# Edits to a helical minibinder against a DUF433 domain-containing protein

Target, a DUF433 domain-containing protein: MAWKDRITTDPSVCHGKACIKGTRIMVSVILDNLAARVSQAEILQSYPTLTSDDIFAAISYAAELAREQIVLLPLPASA

Starting design, a 72-residue minibinder: QSEMERYALKVLDDVLIAAESGEDEAVNEAAIAVLLITKYLNEAHSPSEKRFYQKRIKKHYKRLKKILKRLQ

Predicted starting complex, target first:
Amino acid sequence: MAWKDRITTDPSVCHGKACIKGTRIMVSVILDNLAARVSQAEILQSYPTLTSDDIFAAISYAAELAREQIVLLPLPASA
Amino acid sequence: QSEMERYALKVLDDVLIAAESGEDEAVNEAAIAVLLITKYLNEAHSPSEKRFYQKRIKKHYKRLKKILKRLQ
Repeated sequence: MAWKDRITTDPSVCHGKACIKGTRIMVSVILDNLAARVSQAEILQSYPTLTSDDIFAAISYAAELAREQIVLLPLPASA
Repeated sequence: QSEMERYALKVLDDVLIAAESGEDEAVNEAAIAVLLITKYLNEAHSPSEKRFYQKRIKKHYKRLKKILKRLQ
């Protein structure tokens, strides 16, 4: 749960998109890099204000969104 | 809830454990699995789309299991 303290959706930062607190680096940027198989070390070199805990926070945020989609969308039987 | 949704929830738990390990390959596979589950839940409208995402999620999850077994 400490990962939630690392993420902000403040409208004045990144236009309300999820960003790592204290930076202007969007969670989506981190996730796109991970999906392209860029290593953690390379991400941290490219974005020196990030820490490994910030990368974990981005993954945790995406996992929580997936959980909320399951709960918030009582998916009709495969429709 | 479908059996696939229950499986997806289990995968989410397992991928967060893998990401916490900090090993680069495990983190990447966990991130890919999370992204595919999210796409499955948000974008799959037809049975063929659901089947496509299900197969990709299972493939990456099998890789993740292998990586975690090697680390332990």

The site was a largely nonpolar, helical surface formed by target L31, L34, A35, F56, I59, A62, A63, A66 and I70, with polar groups supplied by target R37, Q40, R67 and Q69. The binder covered it with the first two of its three helices. All structures and binding outcomes here were predicted by computation, and none came from an assay.

## Mutant 1: D24N

With D24N, predicted affinity fell far below that of the starting design. Binder D24, at the beginning of helix 2, had formed a hydrogen bond with target Q40. Asparagine is about the same size but loses the charge and replaces one hydrogen-bond acceptor with a donor, which may have spoiled that pairing. Aspartate also tends to stabilize the start of a helix. The mutant could not be placed reliably on the target, so both explanations remained inferences.

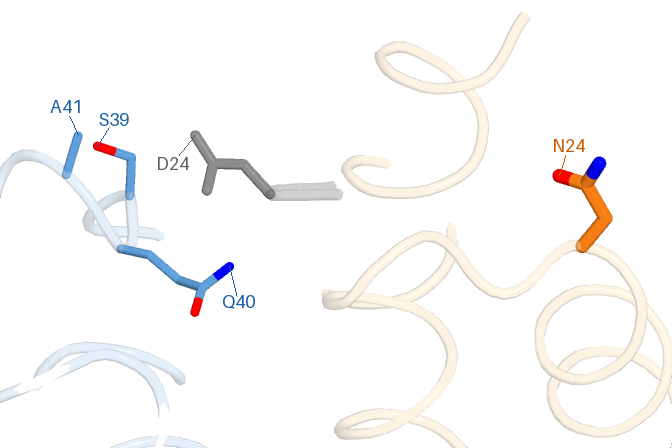
Binder D24N beside target S39, Q40 and A41, with the old side chain in gray, the new one in orange and target residues in blue. Each close-up shows one of several predicted models, with close polar atoms joined by dashes; the text follows the consensus of the predictions, so the two can differ.

## Mutant 2: Q1V/L16S

Q1V/L16S was predicted to bind much more weakly than the start. Binder Q1, at the chain's tip, had no lasting target contact, whereas L16 in helix 1 lay against target I59, S60 and A63. No dependable complex emerged. A small, polar serine would leave that patch poorly covered, making L16S the likelier cause, although the edits were not separated.

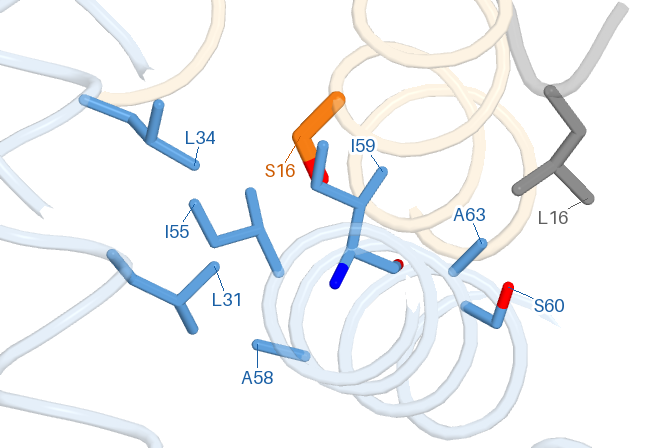
Binder L16S and the target surface around I59, S60 and A63.

## Mutant 3: Q1I/N42T

Q1I/N42T scored far below the start. Binder N42, late in helix 2, had rested against target Q69, while Q1 had no regular partner. Threonine lacks asparagine's amide and branches close to the backbone, so it may have suited both the glutamine and the helix less well. The mutant's binding mode was uncertain, and a role for Q1I could not be excluded.

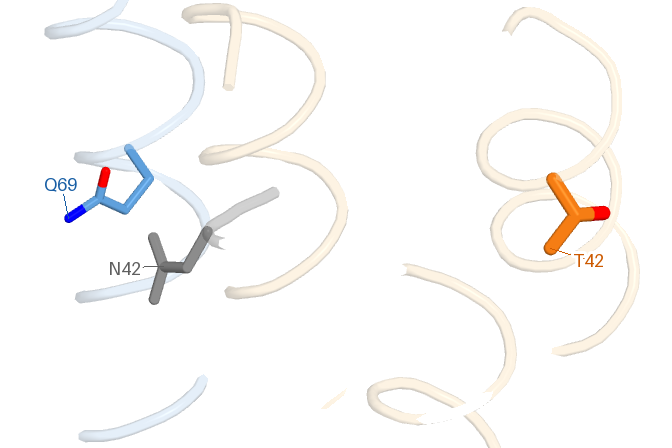
Binder N42T next to target Q69.

## Mutant 4: E20D

E20D decreased predicted affinity sharply. Binder E20, at the end of helix 1, had leaned on target F56. Aspartate keeps the charge but is one methylene shorter, so glutamate's reach toward the ring, or its greater preference for helices, probably mattered. There was no trustworthy model of the new contacts to distinguish the two.

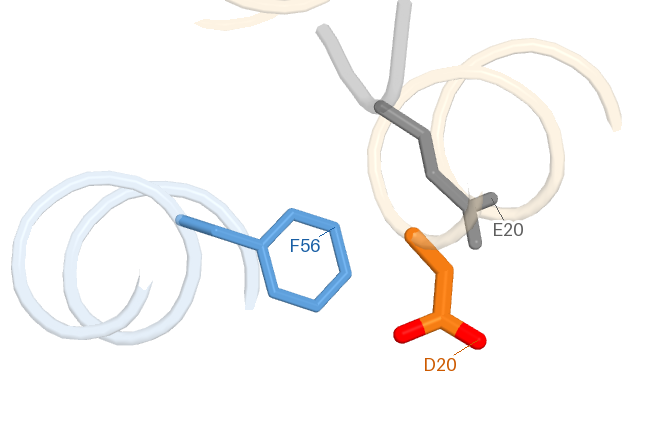
Binder E20D beside target F56.

## Mutant 5: E5Q/I37L

E5Q/I37L was expected to hurt binding severely. Binder E5, early in helix 1, had touched target L75, and I37 in helix 2 had only grazed target A66. One edit removed a charge and the other reshaped a nonpolar side chain, possibly disturbing the packing between the binder's own helices. With the mutant's position unresolved, this pair alone did not show which mattered.

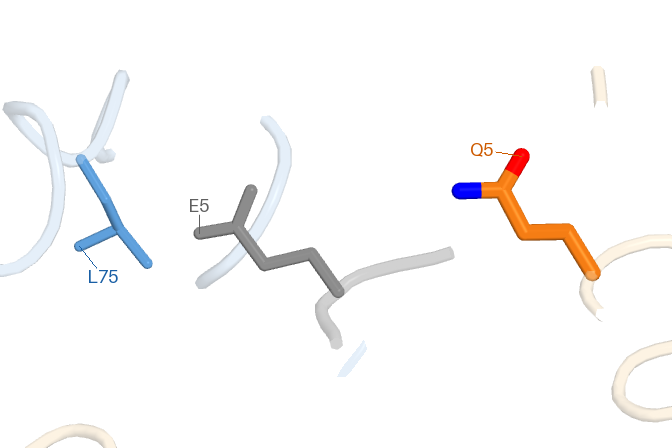
Binder E5Q near target L75.

## Mutant 6: E5D/N28Q

Predicted affinity fell steeply with E5D/N28Q. The pair shortened binder E5, which had met target L75, and lengthened N28 in helix 2, which had met target R37. Both edits kept their functional groups, suggesting a problem of reach or helix stability, but no convincing bound arrangement was found.

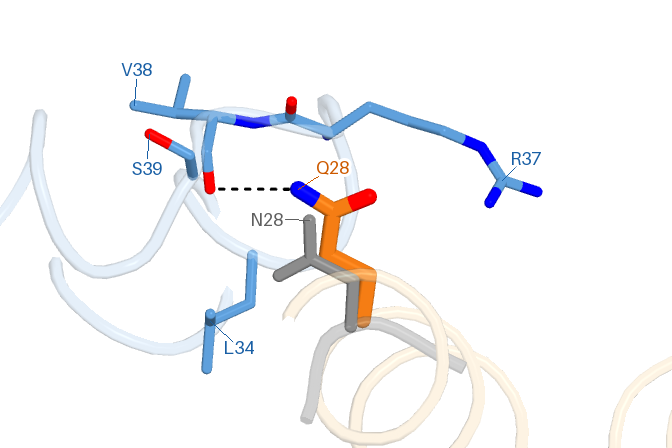
Binder N28Q among target L34, R37, V38 and S39.

## Mutant 7: A31F

A31F scored far below the start. Binder A31 in helix 2 had fitted its methyl group against target L34 and I59. Although phenylalanine matches their nonpolar chemistry, the mutant had no well-defined placement. The helices probably approached too closely here to admit a ring.

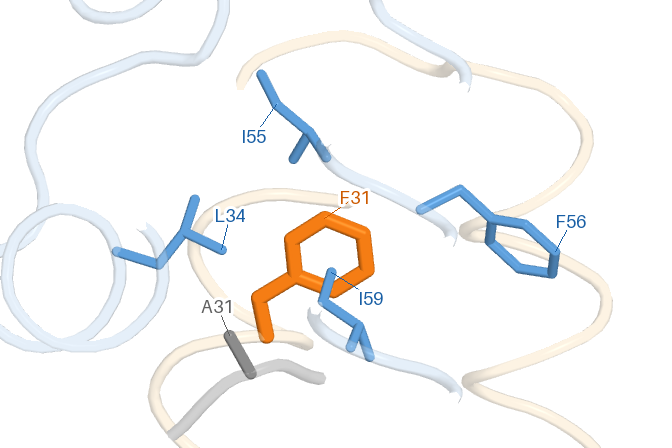
Binder A31F facing target L34, I55, F56 and I59.

## Mutant 8: A19F/K50Y

A19F/K50Y brought a large decrease in predicted affinity, leaving the start as the best design so far. Binder A19 in helix 1 had nestled against target F56 and I59, while K50 in helix 3 had no persistent target contact. Crowding at position 19 was a plausible cause, but the new complex was too uncertain to interpret and K50Y may have contributed.

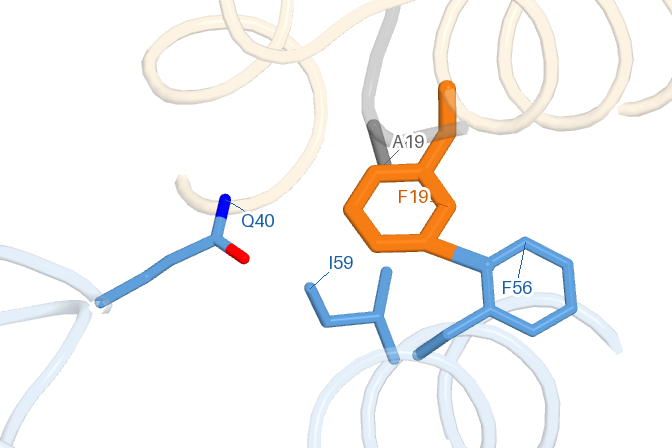
Binder A19F with target Q40, F56 and I59.

## Mutant 9: L12W/K50H

L12W/K50H increased predicted affinity and became the best design so far. Binder L12 in helix 1 had contacted target A63, A66 and R67. Tryptophan kept target A63 and R67 but exchanged A66 for E64. Binder H50, like the lysine before it, made no stable contact with the target.

Elsewhere, binder A8 met target I70, and binder N28 gained hydrogen bonds to the backbone of target L34 and V38. In exchange, binder L9 lost target I70, binder L16 lost target I59, and binder D13 lost its salt bridge to target R67. These mixed changes did not reveal which edit helped, and both were carried forward.

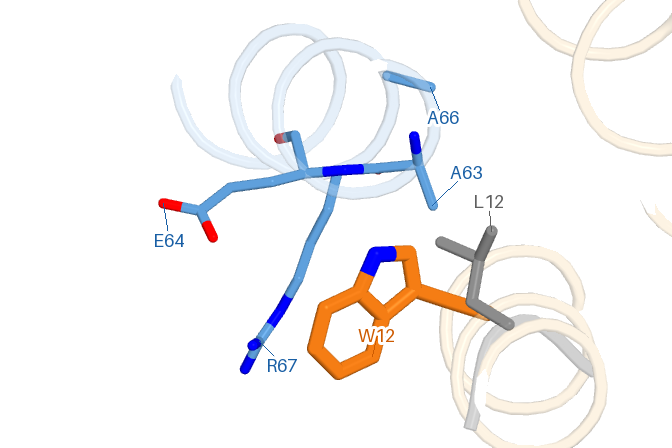
Binder L12W against target A63, E64, A66 and R67.

## Mutant 10: W12L

With W12L, predicted affinity rose far above that of mutant 9, making this the best design so far. The restored leucine again lay on target A63, A66 and R67. Binder L9 recovered target I70 as binder A8 released it, binder D13 re-formed its salt bridge with target R67, and binder L16 gained target A63. Leucine's smaller bulk probably let helix 1 sit better on this alanine-rich surface.

Only K50H now distinguished the design from the start, so it accounted for the net predicted gain. Direct contacts did not explain its effect.

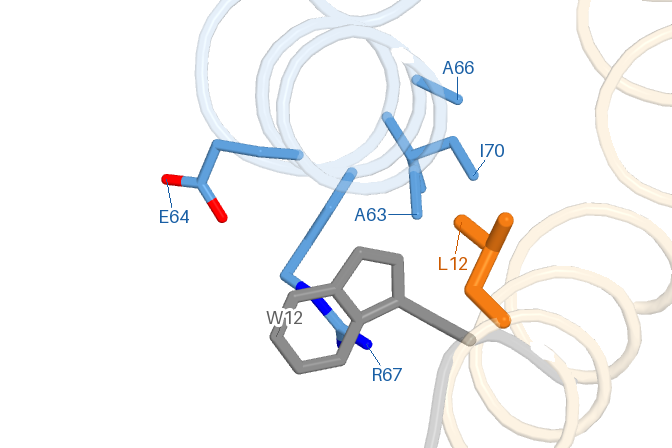
Binder W12L with target A63, E64, A66, R67 and I70.

## Mutant 11: E5Q

E5Q left predicted affinity about unchanged and was not kept. In the best design so far, binder E5 rested on target I70, and glutamine did the same. The charge therefore seemed dispensable when length was preserved. This pointed toward I37L as the problem in mutant 5, although that mutant lacked H50.

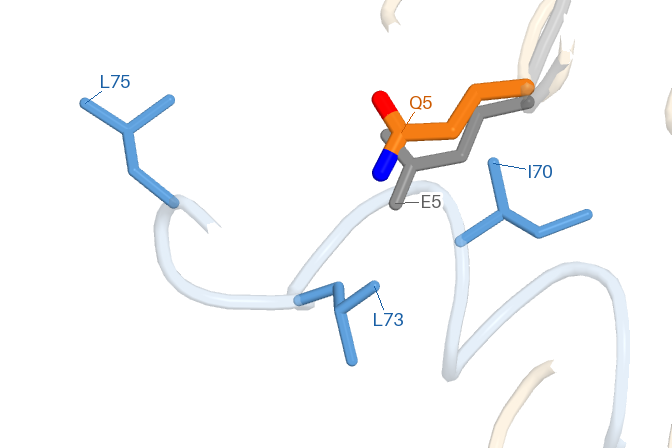
Binder E5Q near target I70, L73 and L75.

## Mutant 12: L16M/L35G

L16M/L35G scored about level with the best design so far, and neither edit was retained. Methionine at binder position 16 preserved the contacts with target S60 and A63 and also reached target F56. Glycine at position 35 in helix 2 gave up leucine's contact with target L31. Either both edits were tolerated or a gain offset a loss.

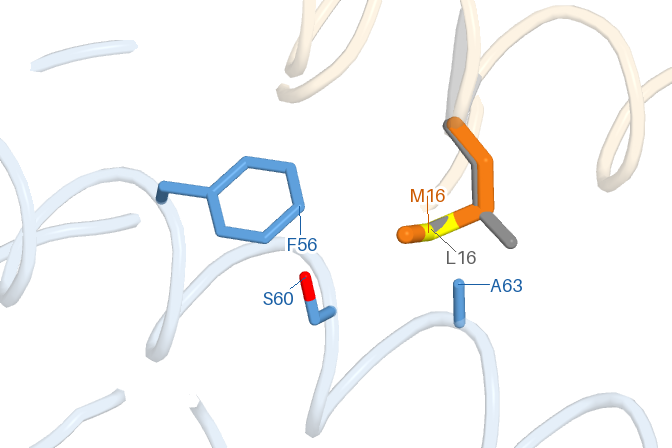
Binder L16M beside target F56, S60 and A63.

## Mutant 13: V15L

V15L was expected neither to help nor to hurt appreciably, and valine stayed. At this helix 1 position, both side chains only brushed target I59 and A63. Neighboring binder L16 regained contact with target I59, without an evident benefit.

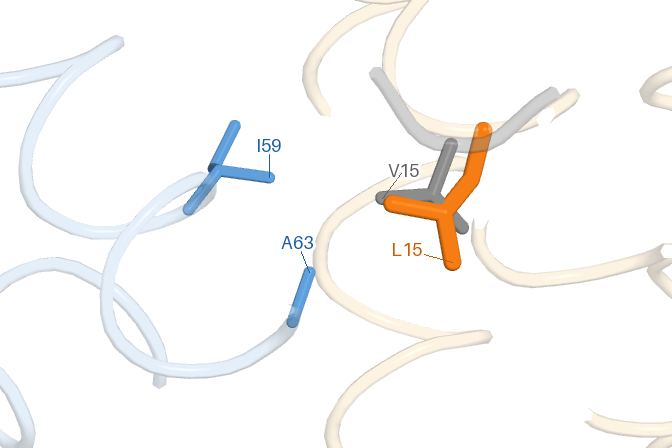
Binder V15L near target I59 and A63.

## Mutant 14: A31Y

A31Y was predicted to bind far more weakly than the best design so far and was dropped. Binder A31 had sat against target L34, and the tyrosine mutant yielded no credible complex. Together with A31F, this suggested too little room for an aromatic side chain, with or without a hydroxyl.

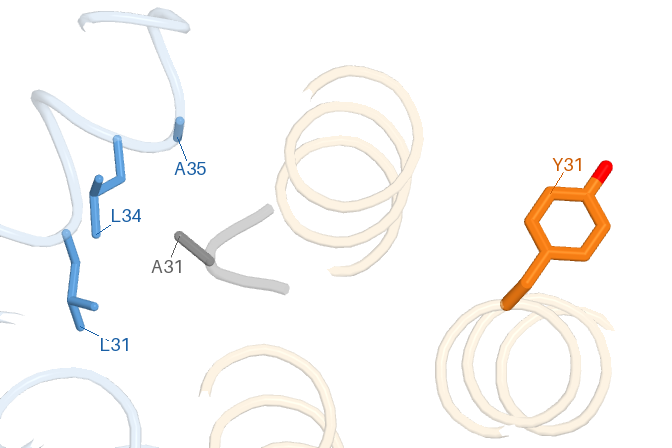
Binder A31Y facing target L31, L34 and A35.

## Mutant 15: E5D/L35I

Predicted affinity decreased greatly with E5D/L35I, and the pair was set aside. Binder E5 had contacted target I70, and binder L35 had contacted target L31, but the new contacts could not be established. Aspartate might have fallen short of its partner or weakened helix 1, while the branching of isoleucine might have altered packing along helix 2.

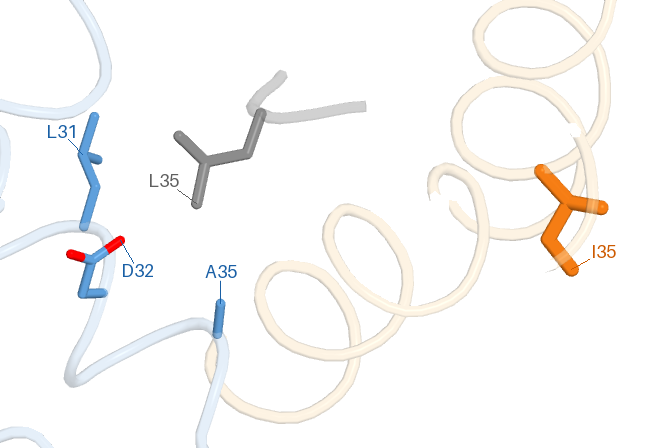
Binder L35I beside target L31, D32 and A35.

## Mutant 16: E23D/L35I

With E23D/L35I, predicted affinity held roughly steady, and the best design so far was unchanged. Binder residue 23, in the loop between helices 1 and 2, skimmed target Q40 before and after, and binder I35 maintained the contact with target L31. Tolerance of isoleucine here made E5D the likelier cause of the loss in mutant 15, and perhaps in mutant 6.

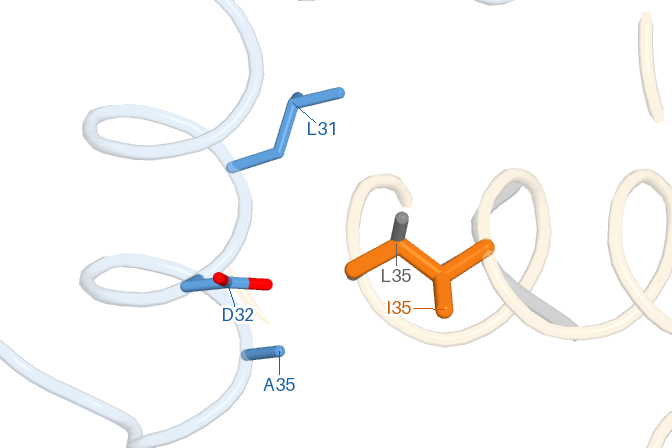
Binder L35I with target L31, D32 and A35.

## The overall best design

Mutant 10, which differed from the start only by K50H and scored far above it, was the overall best: QSEMERYALKVLDDVLIAAESGEDEAVNEAAIAVLLITKYLNEAHSPSEHRFYQKRIKKHYKRLKKILKRLQ

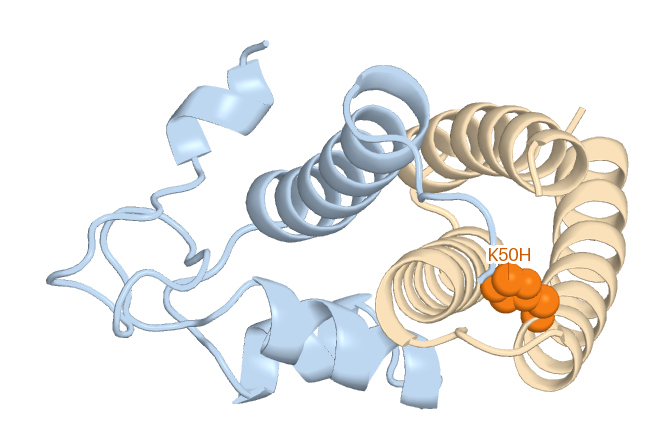
The whole final complex, with the target in pale blue, the binder in pale orange and the K50H side chain as orange spheres.

## What this target wants from a binder

The predictions favored a closely fitting nonpolar face on two helices. In helix 1, binder L9, L12 and L16 covered the target helix from S60 to V71, while binder A19 and E20 met target F56. In helix 2, binder V27, A31, I32 and L35 covered target L31, L34 and A35, and binder V34 and L41 reached the stretch from target A62 to I70.

Polar contacts bordered this face. Binder D13 and E29 formed salt bridges with target R67 and R37, respectively. Hydrogen bonds joined binder G22 and D24 to target Q40, binder N28 to the target backbone, and binder N42 to target Q69.

On the binder, the predictions favored leucine over tryptophan at 12, alanine over aromatics at 31, glutamate over aspartate at 20, aspartate over asparagine at 24 and, for reasons the contacts left open, histidine over lysine at 50. Positions 15, 23 and 35 appeared more forgiving. Paired edits argued more tentatively for avoiding aspartate at 5, serine at 16, phenylalanine at 19, leucine at 37 and threonine at 42.